# Swaps in a minibinder against a histidine triad protein

The target was a histidine triad family protein from Corynebacterium.

Target sequence: MTEIEPSVFTRIINGELPGRFVYRDDVCAAFLTIEPLRYGHVLLVPIEQVDKWTDLDSETWQHLTALSQEIGEAIKTAYDTPRTGFIIAGFDVPHAHIHLFPTEKMSEYDFAKAMAMDATDPKAMDEAAVRIRQHLNTDENGYRNN

Starting binder: QYYEQKYLSPEELEELPELPEPVKEFEFFMGKSGIIKIIVYEVEVEDGVYQYFFTYLLNEDGEFEYVYALVRFLPDDENQ

This is the structural model for those sequences.
Amino acid sequence: MTEIEPSVFTRIINGELPGRFVYRDDVCAAFLTIEPLRYGHVLLVPIEQVDKWTDLDSETWQHLTALSQEIGEAIKTAYDTPRTGFIIAGFDVPHAHIHLFPTEKMSEYDFAKAMAMDATDPKAMDEAAVRIRQHLNTDENGYRNN
Amino acid sequence: QYYEQKYLSPEELEELPELPEPVKEFEFFMGKSGIIKIIVYEVEVEDGVYQYFFTYLLNEDGEFEYVYALVRFLPDDENQ
Repeated sequence: MTEIEPSVFTRIINGELPGRFVYRDDVCAAFLTIEPLRYGHVLLVPIEQVDKWTDLDSETWQHLTALSQEIGEAIKTAYDTPRTGFIIAGFDVPHAHIHLFPTEKMSEYDFAKAMAMDATDPKAMDEAAVRIRQHLNTDENGYRNN
Repeated sequence: QYYEQKYLSPEELEELPELPEPVKEFEFFMGKSGIIKIIVYEVEVEDGVYQYFFTYLLNEDGEFEYVYALVRFLPDDENQ
């Protein structure tokens, strides 16, 4: 008998593991990756654990894409970069996720150049979350402020 | 859910009391960093629980090396 193990993203969403949330609602959550291409690199993740984005129901996919536009604008503004990168890869964690990251050149679209977890500065990671929340008007748990 | 969380500085780590037995361990793969282990400790206090998350990476010698620790407070339901 085989049951689906919670992914690391499910454990973050469920509160079993910590995360630096920037957005959260009943459908999805967005939190900083621990392996950023640049500081401000966000993962936008559906709460439902579905491996491949092509298997998401259309309502969830449409919700994610609308949010990716809003979060992408917040990232671009927070970091004053000319663009926000948008990548779906999905080979490392079997839980659909959209990478959104501030970017100014094509060479930054390279996961081999990402910072490993032990190469990141915790203060810069905390500052990234604060900056992005301010531009999304969300609290420290990712929920919208009224 | 409300979380107050912070990374522990090296000075704060040295000042921690001896933690109890861990309550959970998680081990998973991340493509850039490799194998990550997180050990969770809980310290009960009057109005809730402090959770400590110690994070380690598996190095080339097969040993887990400390990276950072994080603490957050989970209040009791009556104290929310």

Every structure and every change in binding described here was computed, not measured.

1. Placed in the starting binder, p.Gln1Glu and p.Arg72Gln shifted predicted binding sharply for the worse. Arg72, on the binder's fifth strand, had hydrogen-bonded to the backbone of target Gly15; the shorter glutamine made no steady contact. Position 1 had only grazed the target, so the lost bond was the likelier cause.

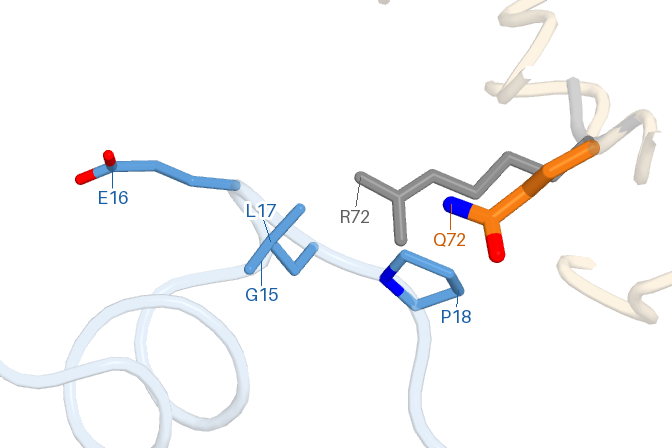
The swap p.Arg72Gln near target Gly15 to Pro18, with the old side chain gray, the new one orange and target residues blue. Dashes in these pictures mark polar contacts in a single prediction; a bond that most other predictions lack is treated as absent in the text.

2. Relative to the working design, still the starting binder, p.Phe29Glu, p.Lys32Asn and p.Ser33Phe seemed to strongly disfavor the modelled complex. Binder Lys32 and Ser33 had hydrogen-bonded to target Glu35, and to the backbone of Ala112 and Met117, respectively. The mutant had no reliable placement, perhaps because phenylalanine was too bulky for serine's polar niche.

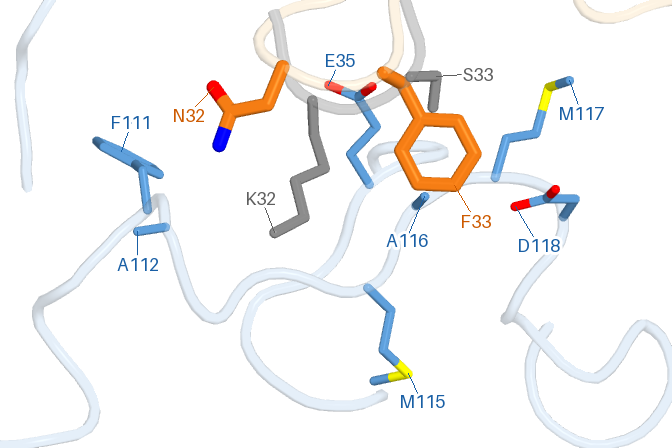
The swaps p.Ser33Phe and p.Lys32Asn, overlaid on the earlier pose near target Glu35, Ala112 and Met117.

3. Predictions for p.Tyr3Asn, p.Val67Thr and p.Arg72Tyr placed them below the working design. On the fifth strand, the more polar Thr67 kept valine's contact with target Met117 but lost Asp118. Tyr72 bonded to target Asn141 instead of Gly15, and binder Tyr7 let go of target Arg20. Any of these losses could have mattered.

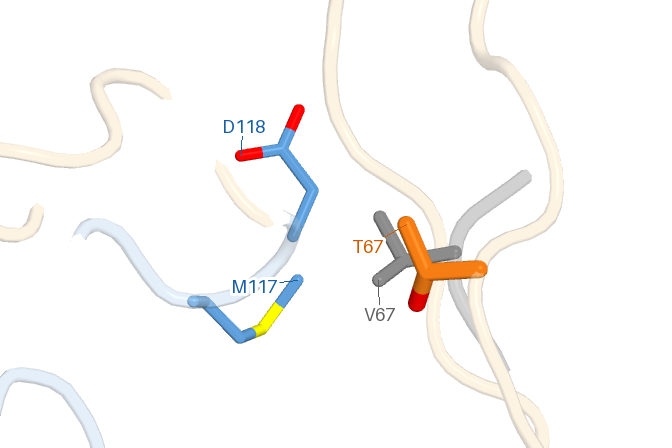
The swap p.Val67Thr beside target Met117 and Asp118.

4. The computed outcome for p.Tyr3Phe and p.Phe29His was a wash, and the working design stayed. Near the binder's N-terminus, Phe3 gained a backbone hydrogen bond to target Asn141, while binder Met30 and Lys32 each lost some packing. Both swapped residues had scarcely met the target, which may explain the tolerance.

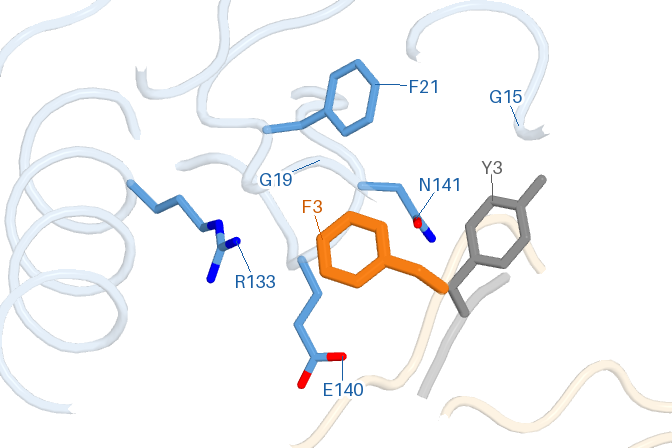
The swap p.Tyr3Phe near target Glu140 and Asn141.

5. Together, p.Tyr2Arg, p.Glu4Thr and p.Tyr68Trp made the binder bind better in the model, and this mutant became the working design. The larger Trp68 kept tyrosine's contact with target Met117 and reached Pro122. Arg2 and Thr4 only brushed the target, but made the N-terminus more positive near acidic target Glu140. Either packing or charge could have helped.

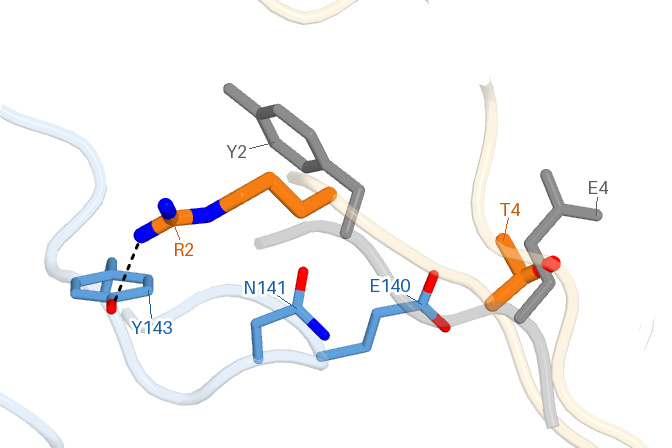
The swaps p.Tyr2Arg and p.Glu4Thr near target Glu140, Asn141 and Tyr143.

6. With p.Lys24Glu, p.Met30Glu and p.Ile38Phe introduced, the predicted verdict was impairment. On the binder's second strand, Lys24 had formed a salt bridge with target Glu16, and Met30 had rested against Ile34 and Glu35. Glu24 lost that bridge, and Glu30 brought a like charge close to Glu35. These changes probably outweighed Phe38's added contact with target Pro18.

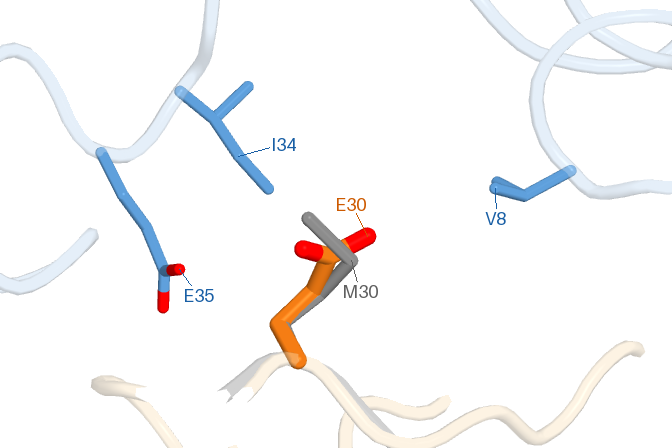
The swap p.Met30Glu near target Val8, Ile34 and Glu35.

7. In the working design, p.Gly31Pro and p.Lys32Arg shifted predicted binding favorably, and both were carried forward. Pro31 settled against target Asp92, which glycine had only grazed, and may have stiffened the loop between the second and third strands. Arg32 kept lysine's hydrogen bonds and added packing on target Ala112. Their separate contributions were unknown.

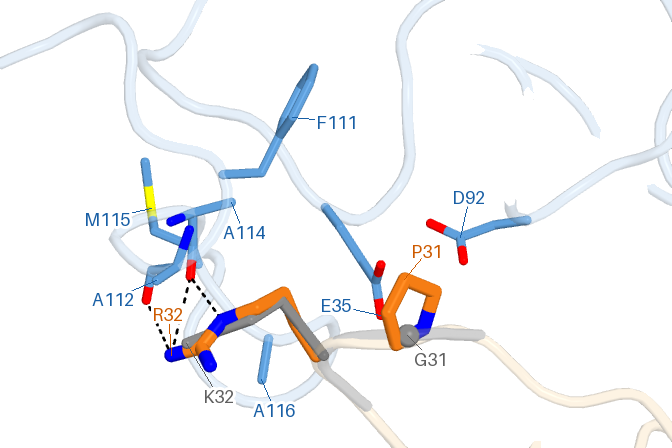
The swaps p.Lys32Arg and p.Gly31Pro near target Glu35, Asp92, Ala112 and Ala114.

8. Relative to this new working design, p.Arg32Asn and p.Ser33Phe seemed to strongly disfavor the modelled complex. As in mutant 2, no dependable pose emerged, this time with Phe29 intact. The pair therefore sufficed, presumably by disrupting the hydrogen bonds around target Glu35.

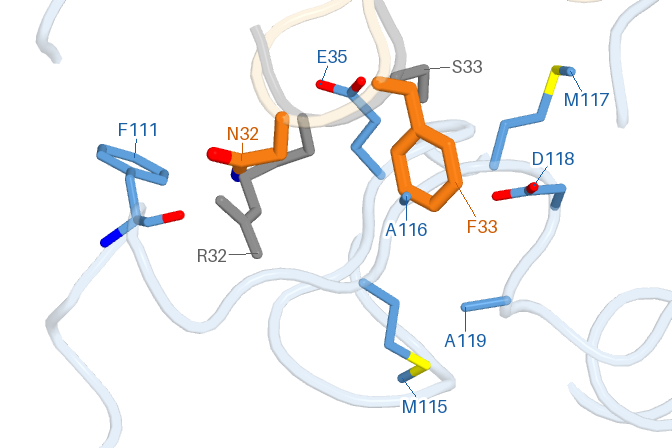
The swaps p.Arg32Asn and p.Ser33Phe, overlaid on the earlier pose near target Glu35 and Met117.

9. Modelling of p.Arg2Asn and p.Arg72Ser placed them below the working design. By now Arg2 formed a salt bridge with target Asp139 and lay against Asn141 and Tyr143; asparagine offered only a backbone bond to Asn141. Ser72 lost the bond to target Gly15. Both sites apparently missed arginine's reach or charge.

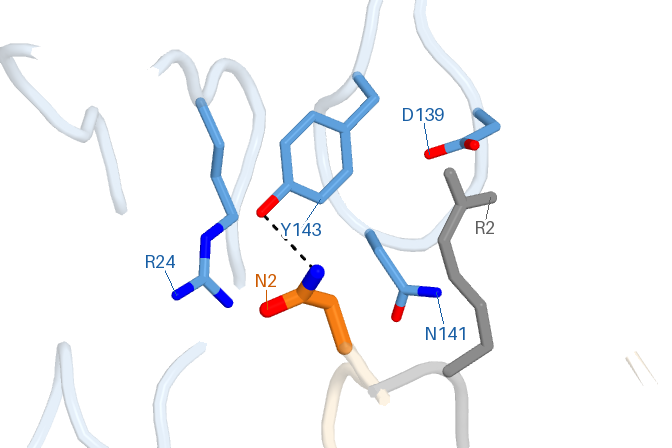
The swap p.Arg2Asn near target Asp139, Asn141 and Tyr143.

10. The predicted outcome for p.Phe26Tyr and p.Arg72Phe was a loss. Tyr26 stayed against target Arg11 and Leu17 and traded packing on Glu16 for a hydrogen bond. Phe72 leaned on target Pro18 but had no donor for Gly15, and binder Arg2 lost its salt bridge. The conservative swap at 26 seemed the lesser suspect.

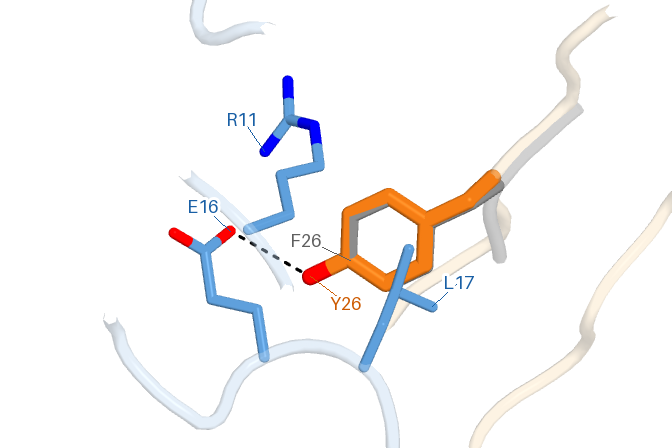
The swap p.Phe26Tyr beside target Arg11, Glu16 and Leu17.

11. Together, p.Gln5Phe, p.Pro31Thr and p.Arg32Ala made the binder bind far worse in the model. Ala32 kept its main-chain bond to target Glu35, but a methyl group could not replace arginine's bonds to the backbone of Ala112 and Ala114. Phe5 gave up a bond to target Gly19. Thr31's new bonds to target Glu35 and Asp92 evidently did not compensate.

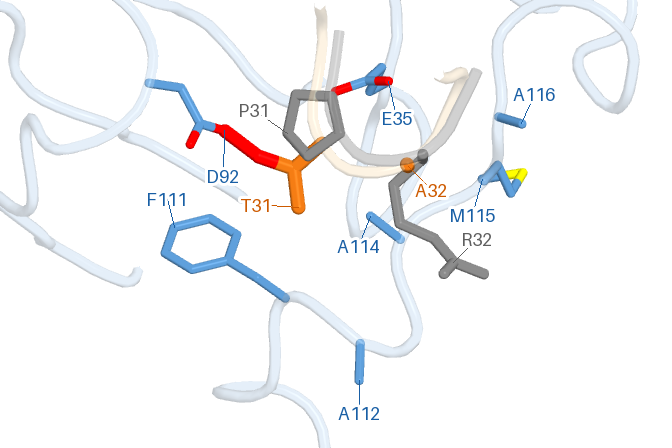
The swaps p.Arg32Ala and p.Pro31Thr near target Glu35, Asp92, Ala112 and Ala114.

12. With p.Ser33Gln and p.Phe53Val introduced, the computed verdict was severe impairment. Gln33 kept a side-chain bond to target Glu35 but lost serine's main-chain bond there and its bond to the Met117 backbone, suggesting a poor fit for a longer residue. On the fourth strand, Val53 still touched target Pro18, though with a smaller side chain.

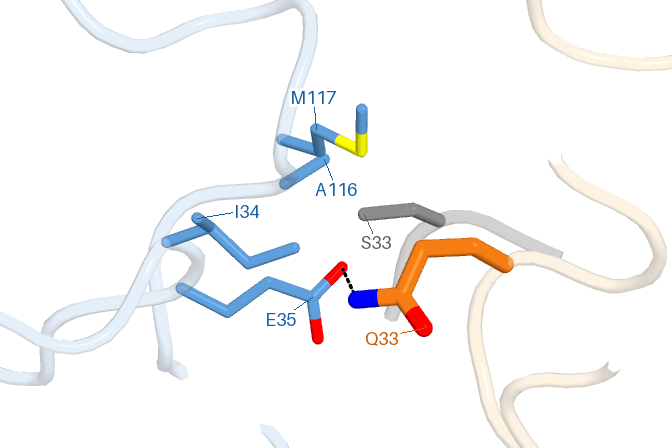
The swap p.Ser33Gln beside target Glu35 and Met117.

13. Placed in the working design, p.Glu15Lys, p.Thr55Phe and p.Leu57Ile left predicted binding about where it was, and were not kept. Position 15, in the binder's helix, made no steady contact with the target. Phe55 added target Pro18 to threonine's contact with Met117, and Ile57 preserved leucine's contacts with Met117 and Asp118. The extra packing brought no evident net benefit.

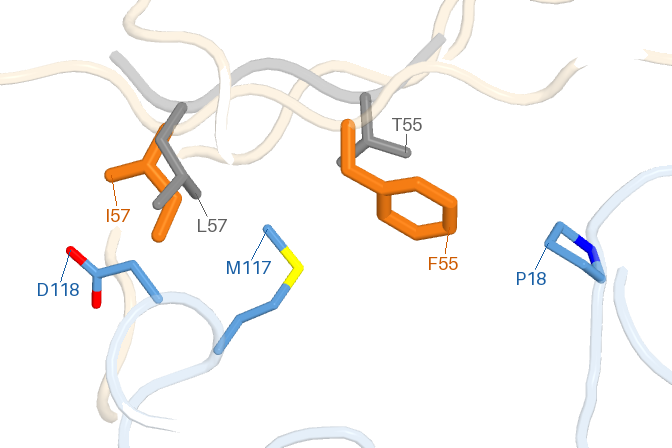
The swaps p.Leu57Ile and p.Thr55Phe near target Pro18, Met117 and Asp118.

14. Relative to the working design, p.Tyr7Lys and p.Phe53His seemed to strongly disfavor the modelled complex. Tyr7, on the first strand, had both packed against and hydrogen-bonded to target Arg20; lysine, sharing arginine's charge, touched Pro122 instead. His53 stayed on target Pro18 and bonded to the Glu16 backbone, but may have been too polar for that spot.

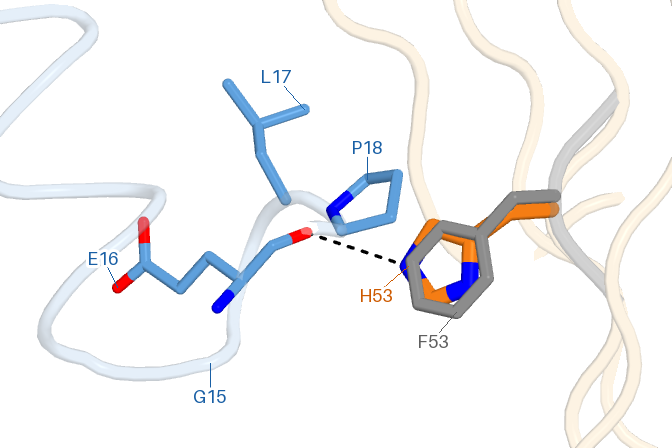
The swap p.Phe53His near target Glu16 and Pro18.

15. Predictions for p.Pro31Ile, p.Arg32Phe and p.Phe53Leu placed them far below the working design. Phe32 reached target Phe111, but its ring could not donate hydrogen bonds to Ala112 and Ala114. Ile31 and Leu53 retained their target partners, Asp92 and Pro18, so the contacts said little about their share.

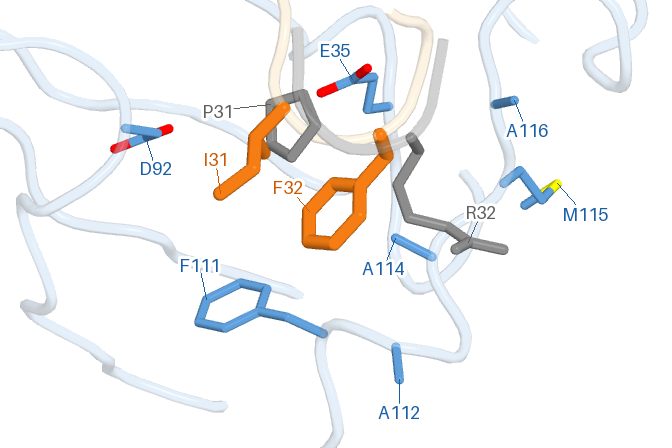
The swaps p.Arg32Phe and p.Pro31Ile near target Asp92, Phe111, Ala112 and Ala114.

16. The computed outcome for p.Arg32Asn and p.Leu57Tyr was a loss. Asn32 bonded to the backbone of target Phe111 and Ala114 but lost Ala112, while Tyr57 left Met117 and hardly reached Asp118. Since Asn32 permitted a pose here, Phe33 became the likelier disruptor in mutants 2 and 8.

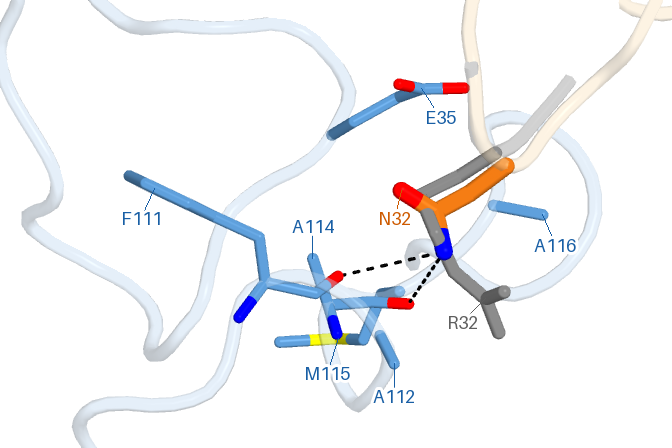
The swap p.Arg32Asn near target Phe111, Ala112 and Ala114.

17. Together, p.Arg32Ser, p.Leu57Phe and p.Arg72Lys made the binder bind worse in the model. Ser32 kept the bonds to target Glu35 and Ala114 but lost Ala112, and Phe57, like tyrosine before it, lost Met117. Lys72 only skimmed target Gly15, suggesting that positive charge alone did not reproduce arginine's bond.

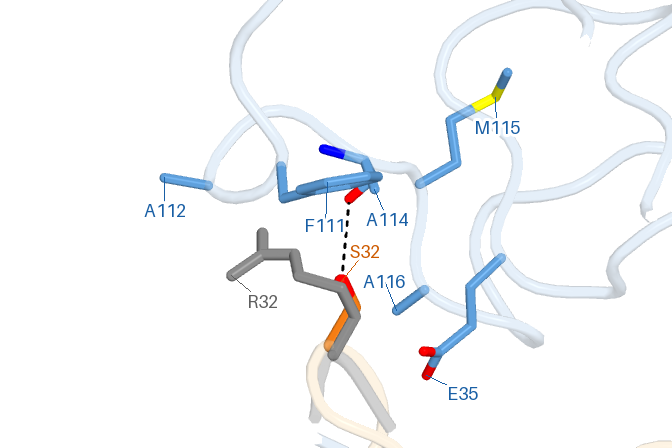
The swap p.Arg32Ser near target Glu35, Ala112 and Ala114.

18. With p.Gln5Arg, p.Ser33Asp and p.Phe53Leu introduced, the predicted verdict was severe impairment, and the mutant could not be confidently positioned. Aspartate put a negative charge where serine had bonded to target Glu35, making repulsion plausible. The other swaps, which altered residues contacting target Gly19 and Pro18, may also have contributed.

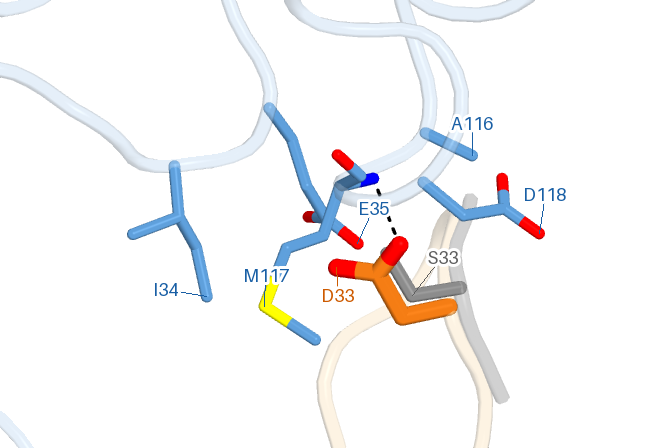
The swap p.Ser33Asp near target Glu35, Met117 and Asp118.

19. In the working design, p.Arg2Lys, p.Trp68Tyr and p.Arg72Tyr shifted predicted binding sharply for the worse. Lys2 lost the salt bridge to target Asp139, and the smaller Tyr68 lost Pro122. Tyr72 exchanged target Gly15 for packing on Pro18 and a bond to the Gly19 backbone, which apparently did not offset the combined losses.

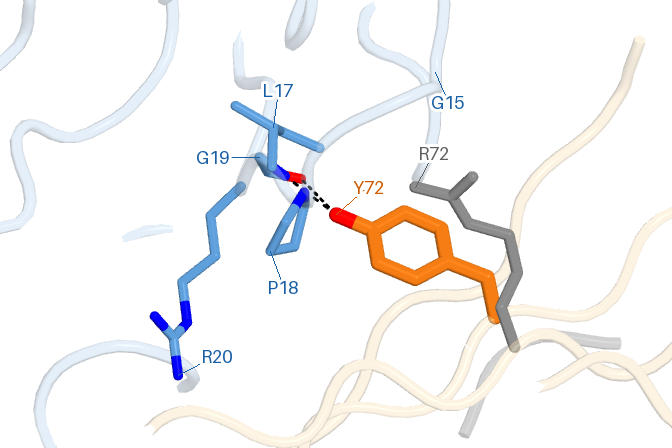
The swap p.Arg72Tyr near target Gly15, Pro18 and Gly19.

The best design was mutant 7, carrying p.Tyr2Arg, p.Glu4Thr, p.Gly31Pro, p.Lys32Arg and p.Tyr68Trp. It had a confidently modelled interface and was predicted to bind far better than the start.

Final binder: QRYTQKYLSPEELEELPELPEPVKEFEFFMPRSGIIKIIVYEVEVEDGVYQYFFTYLLNEDGEFEYVWALVRFLPDDENQ

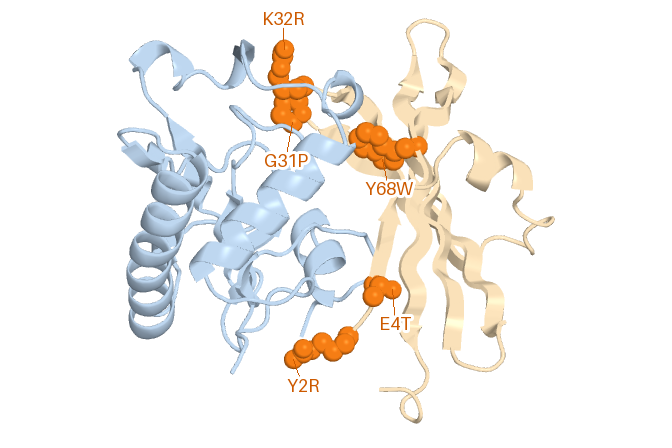
The final complex, with the target pale blue, the binder pale orange and side chains differing from the start as orange spheres.

What did this target want? Because swaps always came in groups, preferences at single positions were inferences. Around target Glu35, the predictions favored a small, neutral hydrogen-bonding serine at binder position 33, a long donor such as arginine at 32, and proline at 31. They favored arginine at 72 for the target Gly15 backbone and at 2 for Asp139, tyrosine at 7 against Arg20, and glutamine at 5 for Gly19.

Across the binder's strands, the predictions favored hydrophobic packing: Phe26 against target Leu17, Phe53 on Pro18, leucine or isoleucine at 57 on Met117, and Trp68 spanning Met117 and Pro122. They argued against acids at binder positions 24, 30 and 33, bulk at 33, aromatic rings at 57, short or nonpolar residues at 32, and replacing Phe53 or Arg72.